Scientist: The target is a DUF306 domain-containing protein from Hyphomicrobiales, with the sequence: MTKTAAALALLLSLGASSAHAAPAGKPDFLGKWTIVSSQPAPWSKPGGKPVASDLKALIGHDVTFRKDRIDAPSPLRCRKPHYEIKAYTPDLLFQGSLTDPDKQATALGYGKSMATLETGCEGAFDFHFLDNDSAMFGLNNRLYRLERKKP

The starting minibinder is: SKREELKREFVGRMGKRHPGVSEKTLEKHFRKFMQGHAVDLDEEDPDDIMEEMARFADRWLEYRRKAQ

In silico complex, binder last:
Amino acid sequence: MTKTAAALALLLSLGASSAHAAPAGKPDFLGKWTIVSSQPAPWSKPGGKPVASDLKALIGHDVTFRKDRIDAPSPLRCRKPHYEIKAYTPDLLFQGSLTDPDKQATALGYGKSMATLETGCEGAFDFHFLDNDSAMFGLNNRLYRLERKKP
Amino acid sequence: SKREELKREFVGRMGKRHPGVSEKTLEKHFRKFMQGHAVDLDEEDPDDIMEEMARFADRWLEYRRKAQ
């Protein structure tokens, strides 16, 4: 019954995805994070090319959320943040830019409700958490993934 | 500038369409759209940009209102 083992593995995957995709609490976002990767945003036009200067300026660089400032590469940098954590549904992710919100949020690893950091900064980036240690933000038709930097 | 003119037109149109939404909220959404979508003001038709911005803003503002 090797097919039964495959079905059991699928169920475990669904359970794990649900547990990671729906952090309902308030993540402790303070501290150092690294921008580790990017992908085309779901709203990007076919054949669109990334802004090469963005990739170089962002990938591999750190974002540090402090109580009184954000230390980060230029578009994310902020001198006087006013942080708020709110619960977003897929329809609200990325300022409503998802064209098929439920399907696209699931494909990105999100669930039905996502803790979202609103910073109050002039750059106006929102950070949508996948779990307590990973988040995404959008820029120039791309989604960038942040991962918490462990001590 | 083209960007400031587009912003004023966006805020005006969306403010009439969504009368409970502040001008500051609309300006914030304009900035988020411009940052998220790599808009080329020299190559793209301003009317096409406005239509796309309005569509995304309508979806977001409608869902935000219902989620309250």

Colleague: Every structure and outcome here comes from computational prediction, not from measurement.

Scientist: The binder's His37 lies against target Trp43 and hydrogen-bonds to both it and Ser97. True or false: the His37 to Tyr mutant binds less tightly than the parent sequence.

Colleague: True, it is predicted to bind less tightly. No reliable bound arrangement emerges, so I can only infer that tyrosine's larger ring fits poorly there.

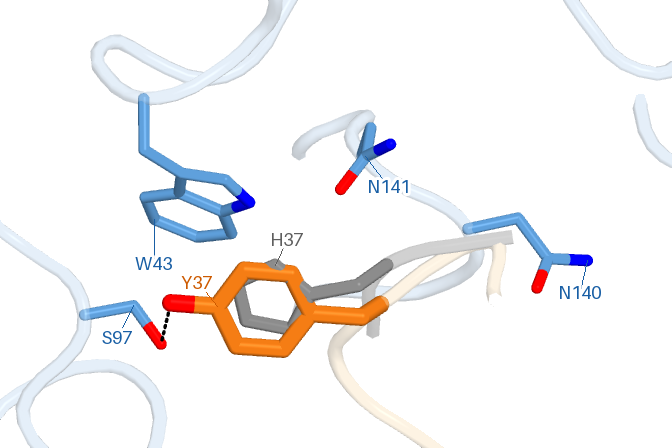
Binder His37 to Tyr, with the old side chain gray, the new one orange, and target Trp43, Ser97, Asn140 and Asn141 blue. Here and below, any dashes link polar atoms that lie close in one sampled model; the text counts only contacts that most of the models share.

Scientist: Binder Gln35 touches target Phe125 and hydrogen-bonds to the backbones of Gly123 and Asn140. Is Gln35 to Glu harmful or helpful?

Colleague: Harmful, the prediction suggests, and the binder's placement becomes uncertain. Glutamate may bring an unwelcome charge close to backbone oxygens.

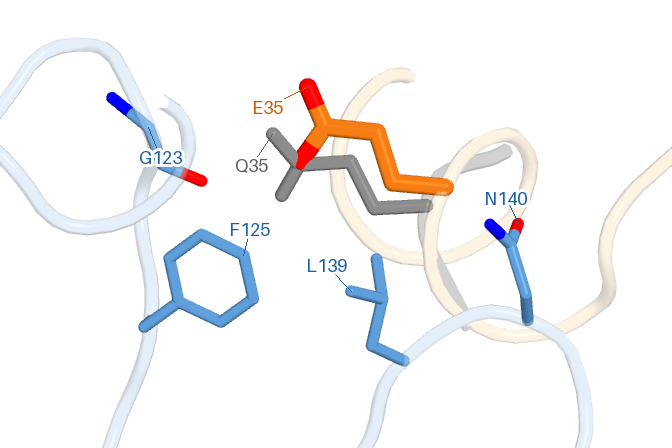
Gln35 to Glu, overlaid on the parent's pose, with target Gly123, Phe125 and Asn140.

Scientist: Binder Lys28 only grazes target Ala124. Verdict on Lys28 to Phe?

Colleague: Detrimental, as modelled. The mutant finds no convincing position on the target, which lysine's faint contact doesn't explain.

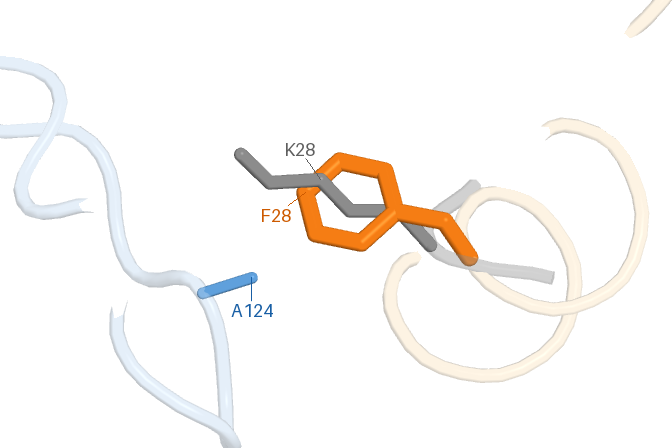
Lys28 to Phe beside target Ala124.

Scientist: Binder His29 rests on target Gln95 and hydrogen-bonds to it. True or false: His29 to Asn weakens binding.

Colleague: True, weaker binding is expected, and the complex is no longer well defined. Asparagine may be too small to cover Gln95.

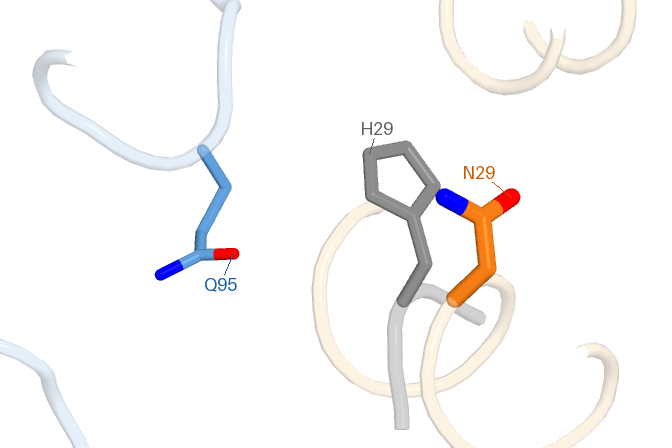
His29 to Asn beside target Gln95.

Scientist: Binder Gly36, in the second helix, uses its backbone to hydrogen-bond with target Trp43, Asn140 and Asn141. Does Gly36 to Leu hurt or help?

Colleague: It is predicted to help greatly, and this mutant becomes the parent sequence. Leucine nestles against target Trp43, Phe94 and Gly138, keeping the backbone bonds to Trp43 and Asn141. Filling that hydrophobic space probably outweighs losing binder His37's hydrogen bond to Trp43.

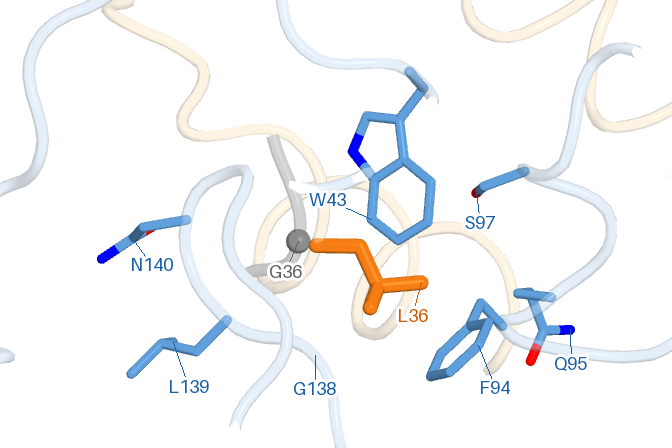
Gly36 to Leu among target Trp43, Phe94, Gly138 and Asn140.

Scientist: Binder His29 still touches and hydrogen-bonds to target Gln95. Verdict on His29 to Phe?

Colleague: Neutral in the prediction, so histidine stays. Phenylalanine leans on Gln95 without a hydrogen bond, suggesting that a flat ring's packing can suffice.

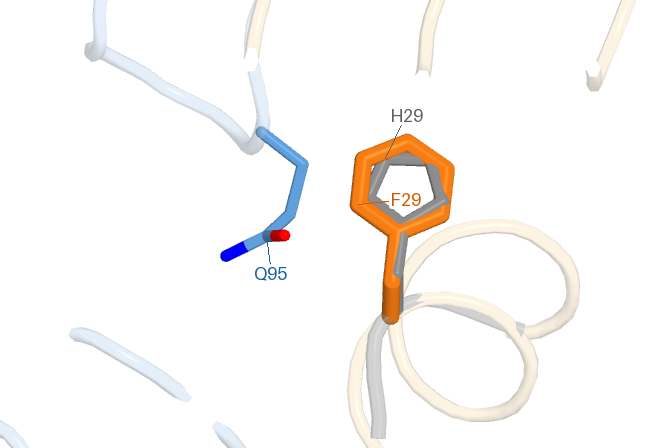
His29 to Phe beside target Gln95.

Scientist: Binder Lys32 lies along target Gln95 and Ala124 and forms a salt bridge with Asp126. True or false: Lys32 to Glu loosens binding.

Colleague: True, predicted binding is weaker. Glutamate touches and hydrogen-bonds to Gln95, but puts a negative charge near Asp126. That reversal likely costs more than is recovered by binder Lys28 pairing with Asp126 and binder Arg31 bonding to target Glu122's backbone.

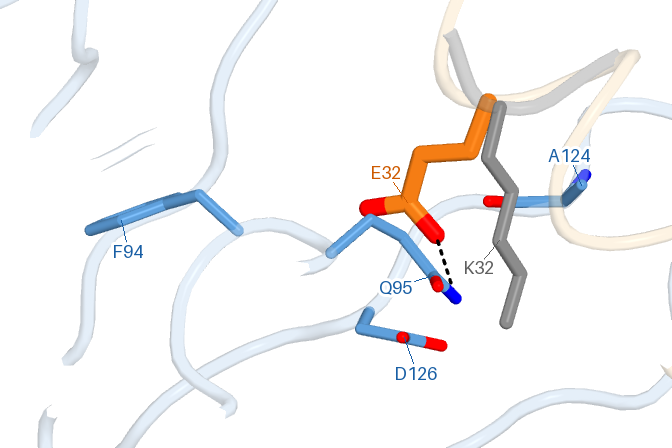
Lys32 to Glu with target Phe94, Gln95, Ala124 and Asp126.

Scientist: At that same salt-bridging lysine, is Lys32 to Pro harmful or helpful?

Colleague: Very harmful, by the prediction. Proline retains only the Gln95 contact, although binder Arg31 again bonds to target Glu122. Besides removing the salt bridge, proline probably strains the helix.

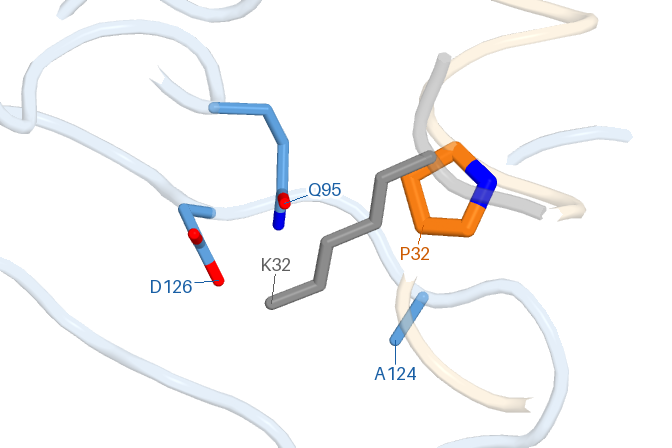
Lys32 to Pro with target Gln95, Ala124 and Asp126.

Scientist: In the binder's third helix, Arg59 hydrogen-bonds to the backbone of target Leu98. Verdict on Arg59 to Tyr?

Colleague: Strongly detrimental, as computed. Tyrosine bonds to target Asp91 instead, and binder Lys32 gains a hydrogen bond to target Gln95. Neither seems to replace what arginine's long, positively charged side chain offers the loop around Leu98.

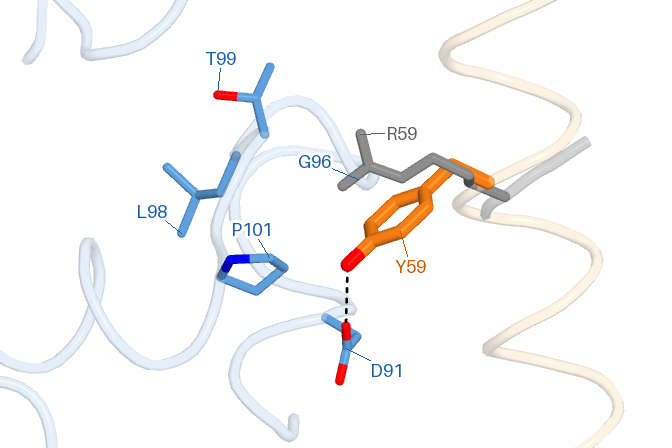
Arg59 to Tyr with target Asp91, Gly96, Leu98 and Thr99.

Scientist: Back to binder Gln35, which touches target Phe125 and bonds to Gly123 and Asn140. True or false: Gln35 to Met weakens binding.

Colleague: False; predicted binding is roughly equal, and glutamine stays. Methionine keeps the Phe125 contact and the backbone bond to Asn140. The Gly123 bond thus looks replaceable, so glutamate's earlier problem may have been its charge.

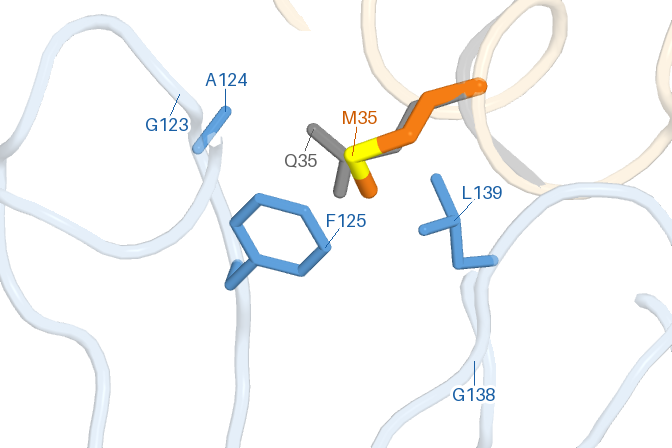
Gln35 to Met with target Gly123, Ala124 and Phe125.

Scientist: Binder Arg31 only brushes target Glu122 and Ala124 in this parent. Is Arg31 to Phe harmful or helpful?

Colleague: Neither, the prediction suggests, so arginine remains. The ring settles against target Gly123, while binder Tyr63 loses contact with target Leu92. Those changes may cancel.

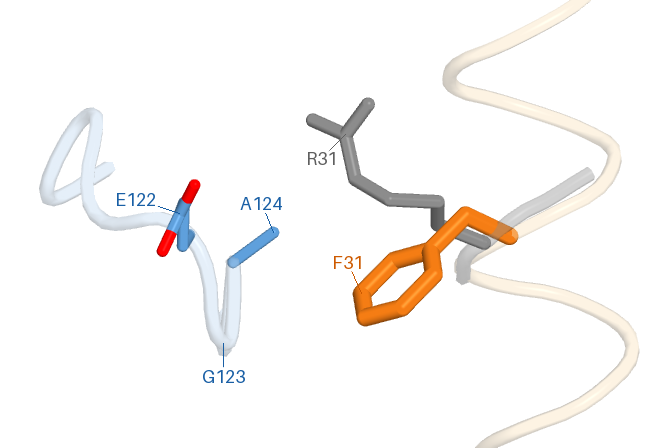
Arg31 to Phe with target Glu122, Gly123 and Ala124.

Scientist: With Leu36 now in the binder, what is the verdict on His29 to Asn, replacing the ring that rests on target Gln95?

Colleague: Highly detrimental, as modelled. Asparagine makes no lasting contact with the target, supporting the idea that this position needs to cover Gln95.

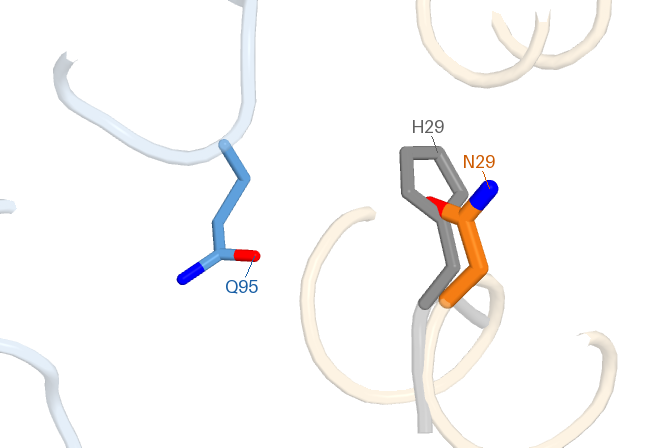
His29 to Asn with target Gln95.

Scientist: Binder Arg64 has just a glancing contact with target Leu92. True or false: the Arg64 to Glu mutant binds less tightly than the parent sequence.

Colleague: True, its expected binding is weaker. Glutamate skims Leu92 just as lightly, so the contacts leave this unexplained.

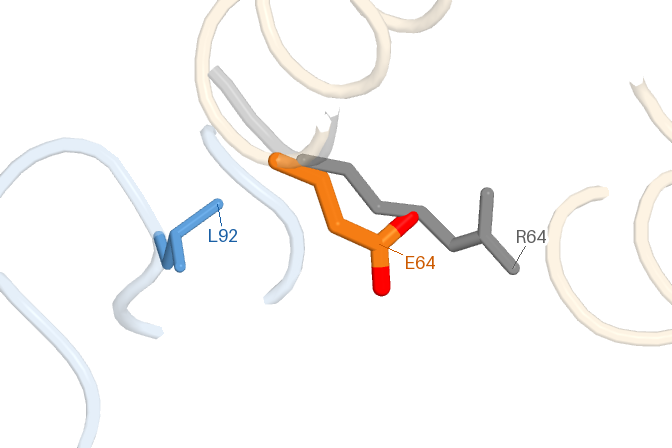
Arg64 to Glu beside target Leu92.

Scientist: Is binder His29 to Met harmful or helpful, given histidine's packing and hydrogen bond with target Gln95?

Colleague: Harmful, according to the prediction. A backbone hydrogen bond links it to Gln95, but the packing is gone. A flexible chain seems a poor substitute for the ring of histidine or phenylalanine.

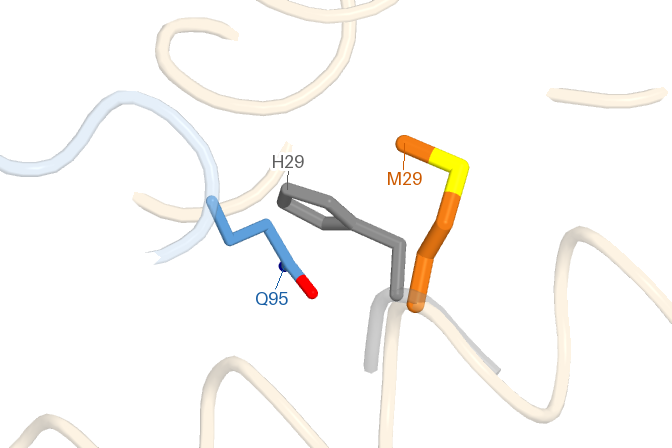
His29 to Met beside target Gln95.

Scientist: Binder Phe33 has no consistent contact with the target. Verdict on Phe33 to Val?

Colleague: Beneficial, as computed, and the mutation joins the parent sequence. Valine touches target Gln95, binder Arg59 gains contacts with target Gly96 and Thr99, and binder Tyr63 trades target Leu92 for Pro101. The smaller side chain may let both helices seat better.

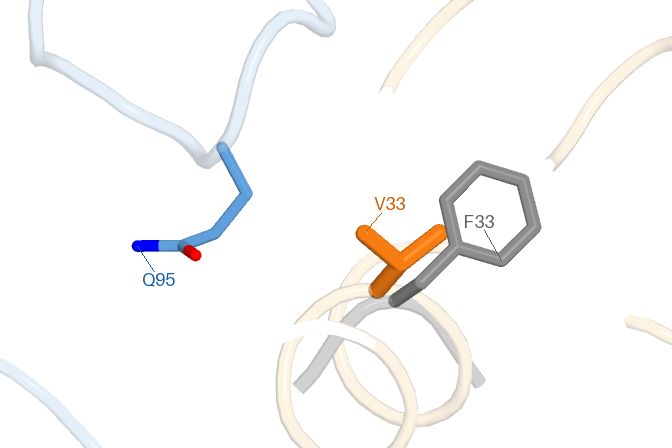
Phe33 to Val beside target Gln95.

Scientist: Binder Tyr63 now sits against target Asp91 and Pro101. True or false: Tyr63 to Ala weakens binding.

Colleague: False; it is predicted to bind more tightly, and the mutation is kept. Alanine touches target Asp91 and Leu92. Binder Arg59 reaches Asp91 and bonds to target Leu98's backbone, and binder Lys32 presses against target Asp126, though binder Val33 leaves target Gln95. Removing the ring plausibly makes room for Arg59.

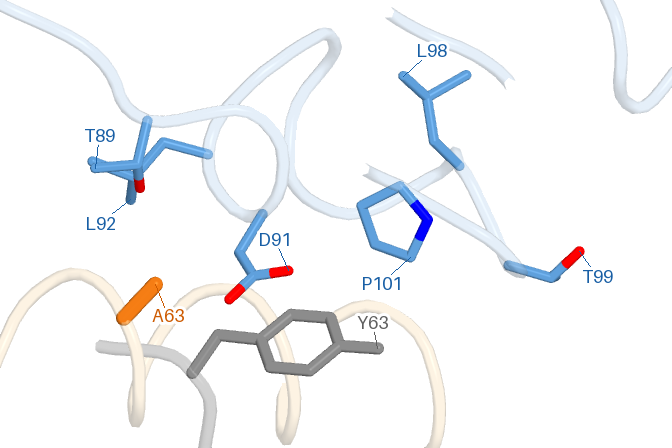
Tyr63 to Ala with target Asp91, Leu92, Leu98 and Pro101.

Scientist: Which design comes out best overall?

Colleague: The one combining Gly36 to Leu, Phe33 to Val and Tyr63 to Ala, predicted to bind far better than the starting design: SKREELKREFVGRMGKRHPGVSEKTLEKHFRKVMQLHAVDLDEEDPDDIMEEMARFADRWLEARRKAQ

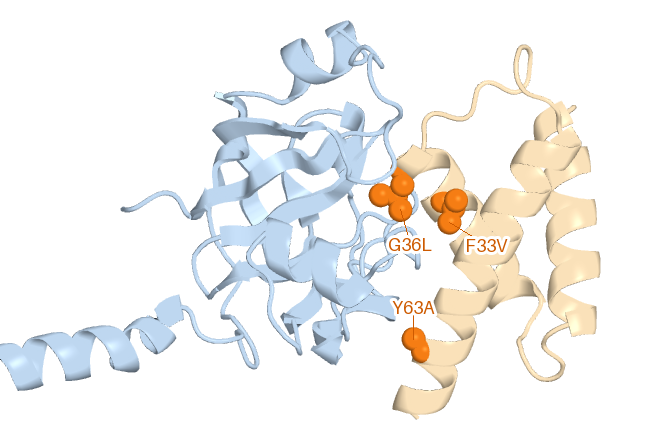
The final complex, with the target pale blue, the binder pale orange, and side chains that differ from the start as orange spheres.

Scientist: So what does this target want from a binder?

Colleague: On the binder's second helix, the predictions favor a hydrophobic leucine at 36 against target Trp43 and Phe94, a positive charge at 32 facing target Asp126, and a flat ring at 29 on target Gln95. They prefer uncharged glutamine or methionine at 35 beside target Phe125, histidine over tyrosine at 37, and valine over phenylalanine at 33.

On the third helix, they favor arginine at 59, reaching the backbone of target Gly96 and Leu98, with a small residue at 63. Binder Phe56 and Trp60 also line the interface, though no mutation tests them.

The predictions argue against glutamate at binder positions 32, 35 and 64, proline at 32, asparagine or methionine at 29, phenylalanine at 28, and tyrosine at 59.